The starting design was a 71-residue minibinder that laid two helices against its target, a glyoxalase-related domain-containing protein from Enterobacteriaceae. Every structure here is a computed model, and every binding outcome is a prediction drawn from those models.

Target sequence: MCNTPTPFLMARIAALSLTEHQNDILQAVDGFVVEDALNIRQLKLHARHTRNRLADAGIAVKLNHALELVSGAHGFRDWQAALAGLRERDGV

Starting binder: QSELEDGVDYVRELKEKAEKTGEEFDPEKAARSFADMVGDYPIVRAALGDPDFIALMRDPDKLAAWLKANQ

Computed backbone of the complex, before any changes:
Amino acid sequence: MCNTPTPFLMARIAALSLTEHQNDILQAVDGFVVEDALNIRQLKLHARHTRNRLADAGIAVKLNHALELVSGAHGFRDWQAALAGLRERDGV
Amino acid sequence: QSELEDGVDYVRELKEKAEKTGEEFDPEKAARSFADMVGDYPIVRAALGDPDFIALMRDPDKLAAWLKANQ
Repeated sequence: MCNTPTPFLMARIAALSLTEHQNDILQAVDGFVVEDALNIRQLKLHARHTRNRLADAGIAVKLNHALELVSGAHGFRDWQAALAGLRERDGV
Repeated sequence: QSELEDGVDYVRELKEKAEKTGEEFDPEKAARSFADMVGDYPIVRAALGDPDFIALMRDPDKLAAWLKANQ
């Protein structure tokens, strides 16, 4: 069980005013497995999986917020930073 | 609410962040990150080369209206 979140993920949860849902968010984020190396497609899949898991728990999160949350979980400050850091791996 | 509408909300939040931090808003960067978020929609992919579309990043309400008119 992962109860020690990344600093960027914790900062994003607070910035989005989602602190009351912190444990559900951590569980939803932790439920996705990246197969090889992280890329933009995997990051988007992670965000959609996280949003679907939270919706199952009764927590509605917009796609843009899910992307910011999972970007934080992967050690990026925000979605734009993740795009910049990952674009080479995506080959585009 | 659709993923395109979530994308417009993303642009609103980028503008709010720029105002809060005093950073200059970059419409080209906003358009690219918007398109990477929702780029599977053909109307978005087609519009990236259009300077009028890039300028819409500065006005999220007009961006939203443009997207609805072109769906």

The binder's first helix was largely polar where it met the target. Glu3, Asp6 and Asp9 formed salt bridges with a basic patch made of the target's Arg48, Arg51 and Lys62. Further along, Tyr10 lay against the target's Asn64 and Trp79, Glu13 hydrogen-bonded to its His65, and Lys17 paired with its Asp78. The second helix brought Lys29, Ser33, Asp36 and Met37 to a surface including the target's Lys44, Leu67, Trp79, Gln80 and Leu83. Each variant was built on the best design so far, the baseline, and compared with it.

The first mutation was A30N, in the second helix, where alanine only grazed the target's Gln80. The predicted outcome for engagement of the target was an improvement. Asn30 hydrogen-bonded to Gln80, so a small amide probably supplied a polar partner that a methyl group could not. A30N joined the baseline.

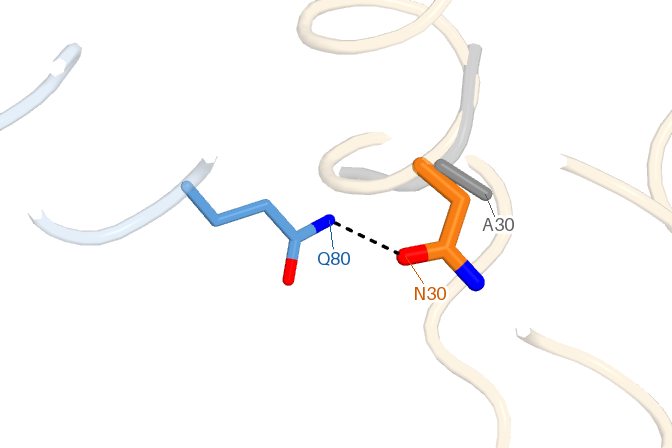
A30N beside the target's Gln80, with the old side chain in gray, the new one in orange and the target in blue. Dashes in these pictures mark polar contacts in a single prediction; only those that persist from model to model count as bonds in the text.

Next door, K29F replaced a lysine that rested against the target's Gln80. The models placed this variant far below the baseline. Phe29 still leaned on Gln80, so the contacts did not explain the drop. A rigid, greasy ring may suit this polar spot less well than a flexible chain with a polar tip.

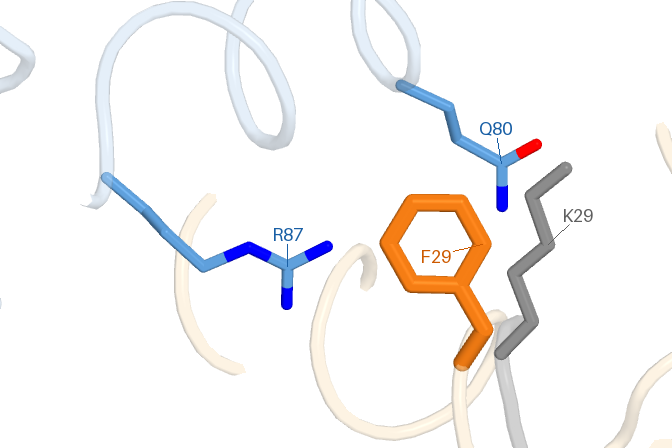
K29F with the target's Gln80 and Arg87.

M37L changed a second-helix methionine nestled against the target's Asn64, Leu67 and Trp79. With it applied, predicted binding was reduced. Leu37 kept Asn64 and Leu67 but lost Trp79. Leucine is similarly hydrophobic, but it is shorter and branched, and probably could not reach the tryptophan as methionine did.

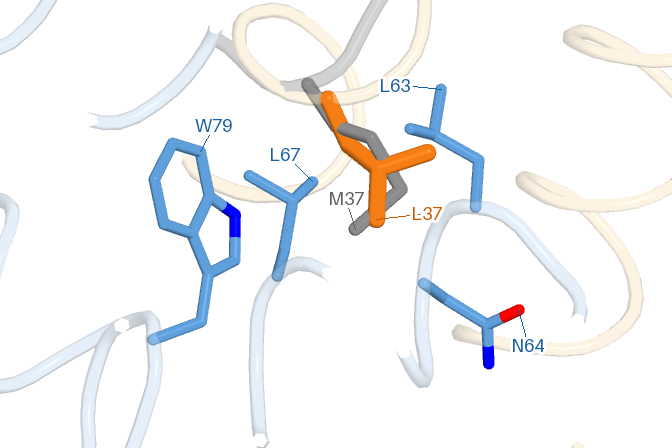
M37L among the target's Leu63, Asn64, Leu67 and Trp79.

One turn back, Ser33 made a backbone hydrogen bond to the target's Trp79 and sat against its Gln80, hydrogen-bonding there too. The computed outcome of S33E was a large loss. Glu33 held Gln80 and reached Leu83, but the Trp79 bond disappeared, as did the Gln80 contacts of the binder's Lys29 and Asn30 and the packing of its Glu13 against the target's His65.

New links formed from the binder's Met37 backbone to the target's Lys44 and from Asp40 to its Arg48, while the binder's Arg32 came near the like-charged Arg87 of the target. The larger side chain seemed to have shifted the whole helix.

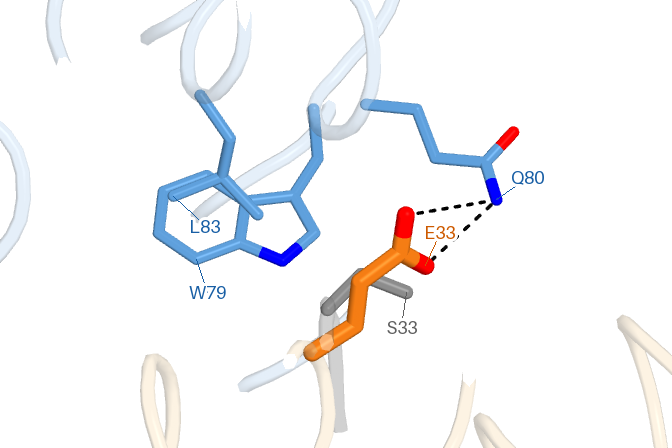
S33E with the target's Trp79, Gln80 and Leu83.

V38L altered the loop just past the second helix, where valine had no steady contact with the target. The prediction put it above the baseline. Leu38 only brushed the target's Leu63, which is little to account for the gain, though the longer side chain may have filled out a hydrophobic edge. V38L was carried forward alongside A30N.

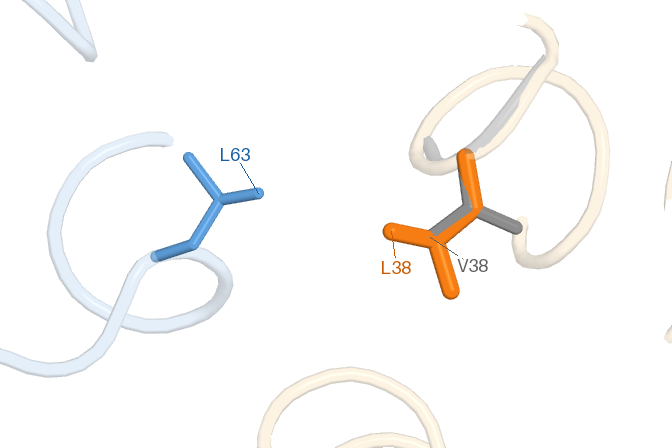
V38L near the target's Leu63.

M37L was then tried on this new baseline, again replacing the methionine that touched the target's Asn64, Leu67 and Trp79. Binding was predicted to weaken. Trp79 contact was lost as before, and the binder's Glu3 also gave up its salt bridge to the target's Arg51. The neighboring Leu38 apparently could not make up for the shorter reach.

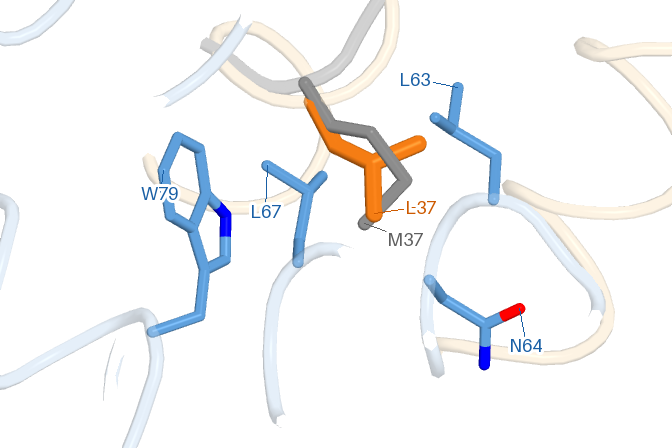
M37L and the target's Leu63, Asn64, Leu67 and Trp79.

K29F also returned, removing the lysine beside the target's Gln80. The modeled result was a loss, though smaller than before. The ring again kept the Gln80 contact, a reminder that touching the same residue does not make two side chains equivalent.

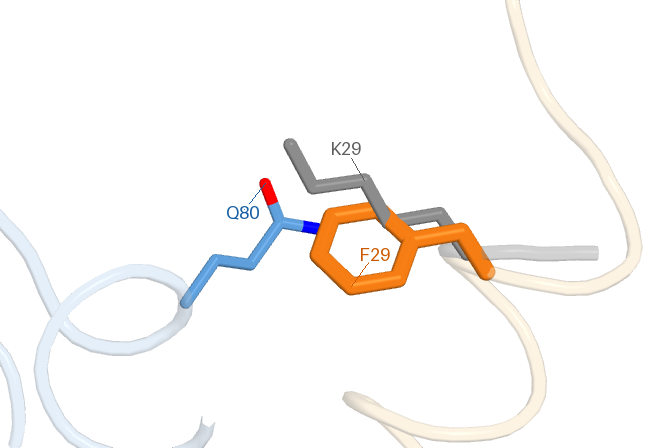
K29F next to the target's Gln80.

S33E was retested too, in place of the serine bonded to the target's Trp79 and Gln80. It came out far below the baseline in the predictions. The Trp79 bond went again, along with the Gln80 contacts of Lys29 and Asn30 and the bridge from Glu3 to the target's Arg51. The binder's Asp40 gained salt bridges to the target's Lys44 and Arg48, but these apparently did not pay for the disruption.

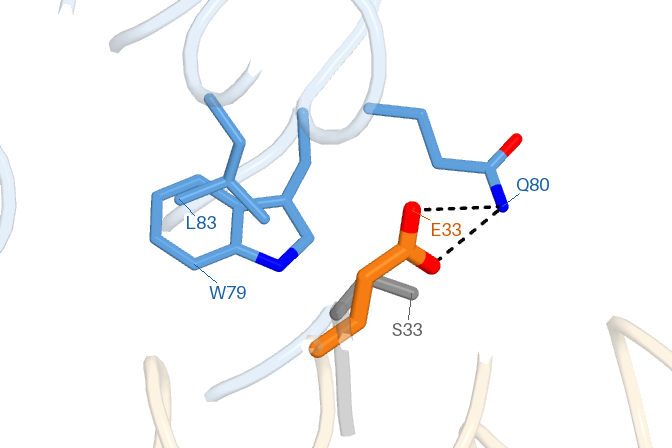
S33E alongside the target's Trp79, Gln80 and Leu83.

S33L put an uncharged, hydrophobic residue in that same spot by the target's Trp79 and Gln80. With this mutation, expected binding was reduced. Leu33 lay against Gln80 but made neither of serine's hydrogen bonds. Asn30 again let go of Gln80, Glu3 lost Arg51, and Asp40 bridged to Lys44 and Arg48. A similar rearrangement without a charge suggested that size was much of the problem.

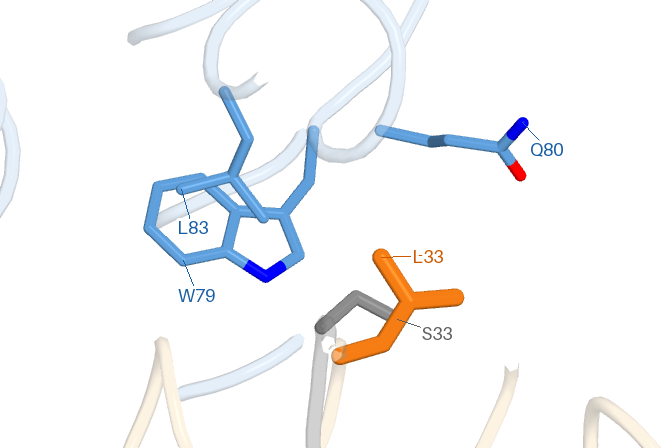
S33L with the target's Trp79, Gln80 and Leu83.

Near the start of the first helix, E3A removed a glutamate that bridged to the target's Arg48 and Arg51 and lay against its Leu63. The predicted effect on engagement was a loss. Ala3 kept only a glancing contact with Leu63. Glutamate probably served both needs of this spot, offering a carboxylate to the arginines and a carbon stem to the leucine.

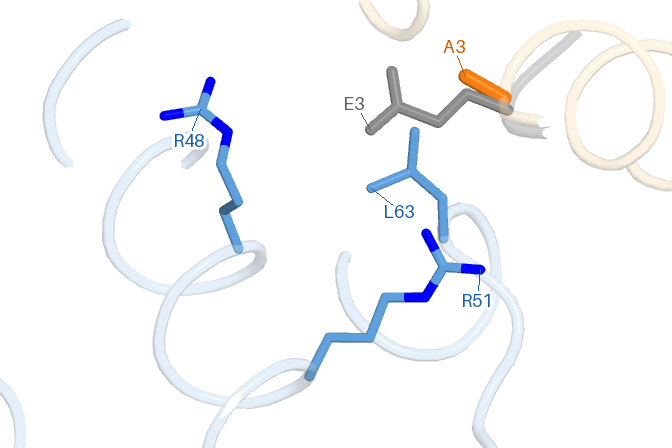
E3A facing the target's Arg48, Arg51 and Leu63.

L14F enlarged a first-helix leucine that only just reached the target's Gln80. The models ranked it far below the baseline. Yet contacts grew: Phe14 pressed against Gln80, the binder's Tyr10 hydrogen-bonded to that same residue, and Glu13 bridged to the target's Lys62. Those additions did not explain the result. Perhaps the ring strained the binder's own packing.

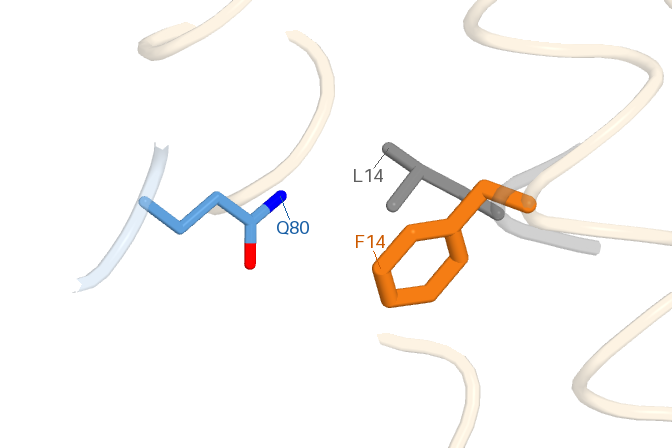
L14F beside the target's Gln80.

D9Q swapped in a neutral amide for a first-helix aspartate that lay against the target's Lys62 and formed a salt bridge with it. Binding was predicted to fall. Gln9 still touched the lysine but had no charge to pair with it, suggesting that the salt bridge was the valuable part.

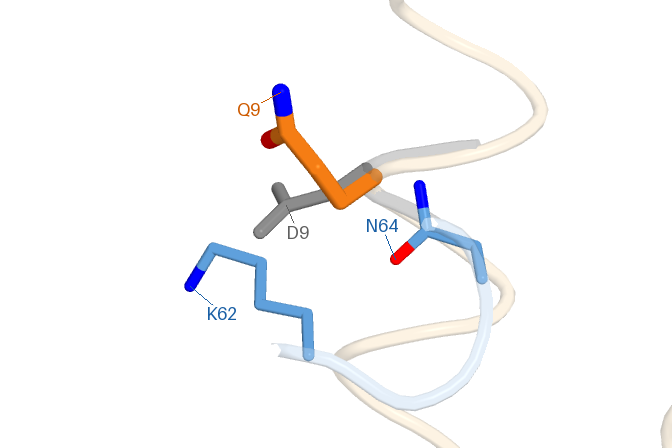
D9Q with the target's Lys62 and Asn64.

One turn along, Glu13 hydrogen-bonded to the target's Asn64 and His65 and rested on the histidine. The computed outcome of E13S was a loss. Ser13 had no steady contact with the target. Serine can form hydrogen bonds, but it was probably too short to span this gap.

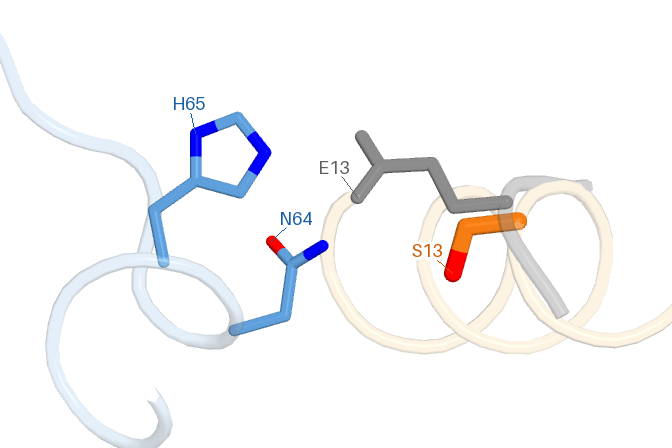
E13S opposite the target's Asn64 and His65.

S33T added just a methyl group to the serine that bonded to the target's Trp79 and Gln80. The prediction placed it below the baseline. Thr33 preserved serine's interactions and also touched the target's Leu83, so the contacts offered no clear cause. Even this much bulk may have been awkward, and threonine's branching near the backbone is also less favorable in a helix.

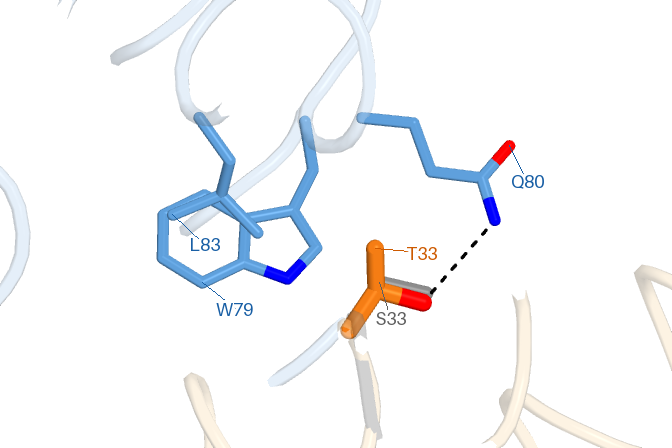
S33T with the target's Trp79, Gln80 and Leu83.

K29Q exchanged the lysine beside the target's Gln80 for glutamine. With it applied, predicted binding was about the same, and the baseline kept its lysine. Gln29 lay against Gln80 just as lysine had. Set beside K29F, this suggested that the positive charge was dispensable so long as the side chain stayed flexible and polar.

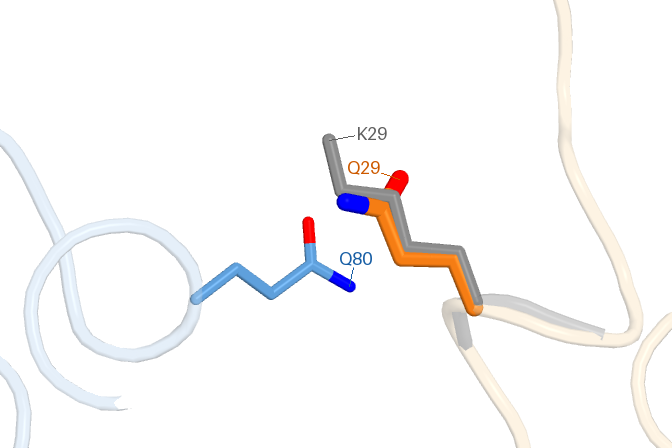
K29Q against the target's Gln80.

S33W placed the largest side chain where serine had bonded to the target's Trp79 and Gln80. The modeled outcome was a large loss. Trp33 touched Gln80 and Leu83 but lost serine's hydrogen bonds, and both Lys29 and Asn30 came away from Gln80. The binder picked up links from Tyr10 to Gln80 and from Met37 and Asp40 to the target's Lys44. Once more, bulk seemed to have pushed the helix out of its seat.

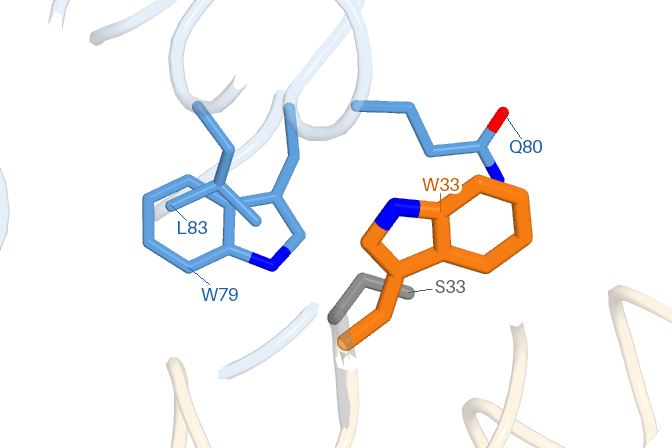
S33W amid the target's Trp79, Gln80 and Leu83.

In the first helix, D6S replaced an aspartate that bridged to the target's Arg51, touched its Lys62 and Leu63, and hydrogen-bonded to the Leu63 backbone. It ranked below the baseline in the predictions. Ser6 kept the Leu63 interactions but lost Arg51 and Lys62, while the binder's Asp40 gained a bridge to the target's Arg48. A hydroxyl could accept the backbone bond, but probably could not replace a negative charge in such basic surroundings.

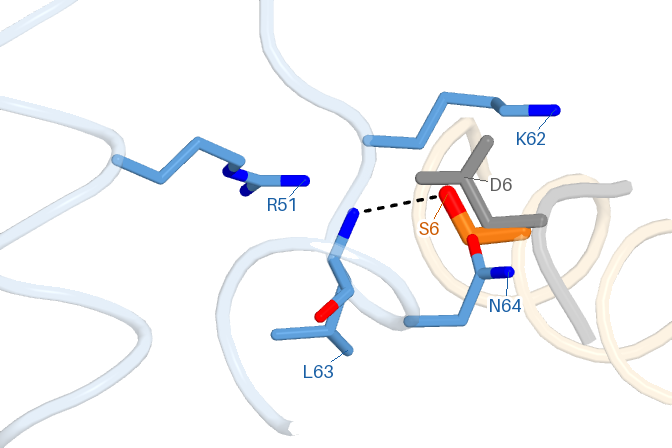
D6S with the target's Arg51, Lys62, Leu63 and Asn64.

D9G removed the side chain that paired with the target's Lys62 altogether. Expected binding was reduced. Gly9 only skimmed the target's Asn64, and the binder's Glu13 lost its hydrogen bond to that residue. As with D9Q, the missing salt bridge was the likely cause, and glycine may also have loosened the helix.

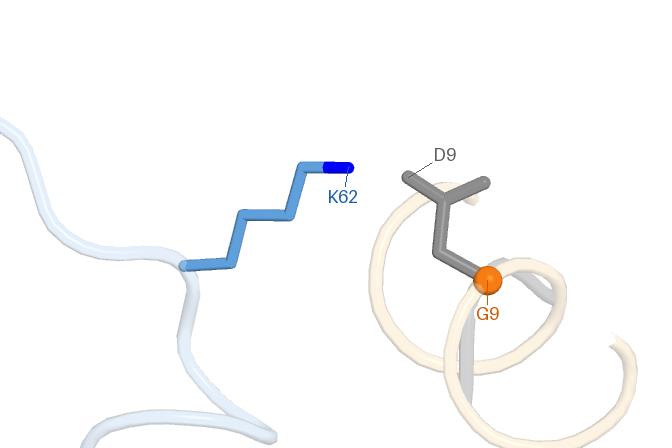
D9G near the target's Lys62.

In the loop after the second helix, D40E lengthened an aspartate that made only faint contact with the target's Arg48. The predicted outcome was an improvement. Glu40 formed salt bridges with the target's Lys44 and Arg48, and the binder's Glu3 settled against the target's Arg51. Aspartate had made these bridges only in variants that lost contacts elsewhere. One more methylene apparently brought the charge within reach without that cost, and D40E was kept.

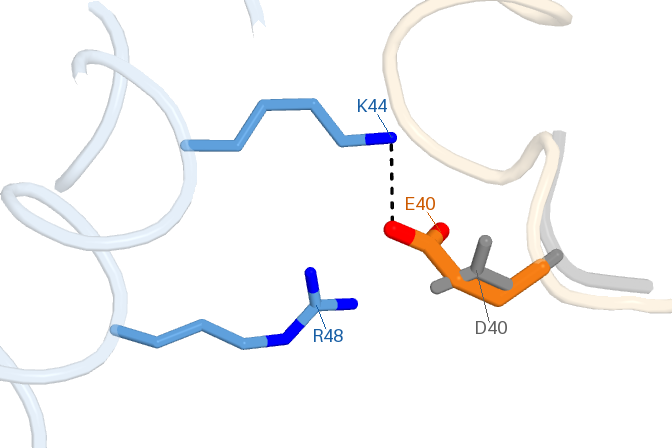
D40E with the target's Lys44 and Arg48.

The best design overall combined A30N, V38L and D40E. It was predicted to bind far better than the starting design, and its interface was modeled with confidence.

Final binder: QSELEDGVDYVRELKEKAEKTGEEFDPEKNARSFADMLGEYPIVRAALGDPDFIALMRDPDKLAAWLKANQ

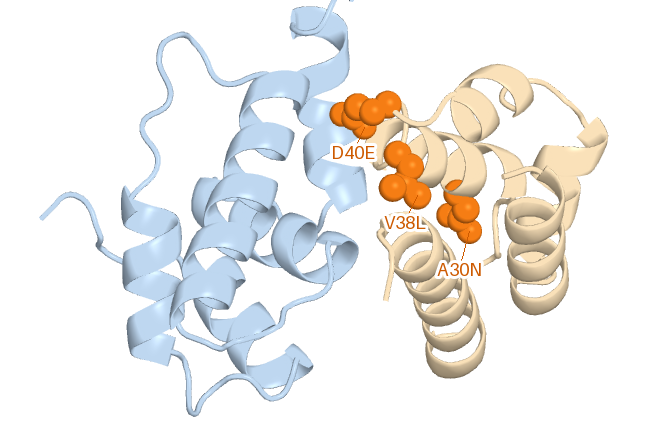
The final complex, with the target in pale blue, the binder in pale orange and the side chains that differ from the start as orange spheres.

For this target, the predictions favor a binder that meets the basic patch of Lys44, Arg48, Arg51 and Lys62 with acids of the right length: glutamate at binder positions 3 and 40, and aspartate at 6 and 9. They also favor a long polar residue at 13 to reach the target's His65. In the hydrophobic region they prefer methionine at 37, which reaches the target's Trp79, with leucine next to it at 38. The binder's Tyr10, Lys17 and Asp36 stayed in the interface too, but were never varied.

Around the target's Gln80, the models favor a close, polar fit: serine at binder position 33, asparagine at 30, and lysine or glutamine at 29. They argue against stripping charge from the acidic positions, shortening the side chains at 13 or 37, putting phenylalanine at 14 or 29, and enlarging Ser33, even by a methyl group.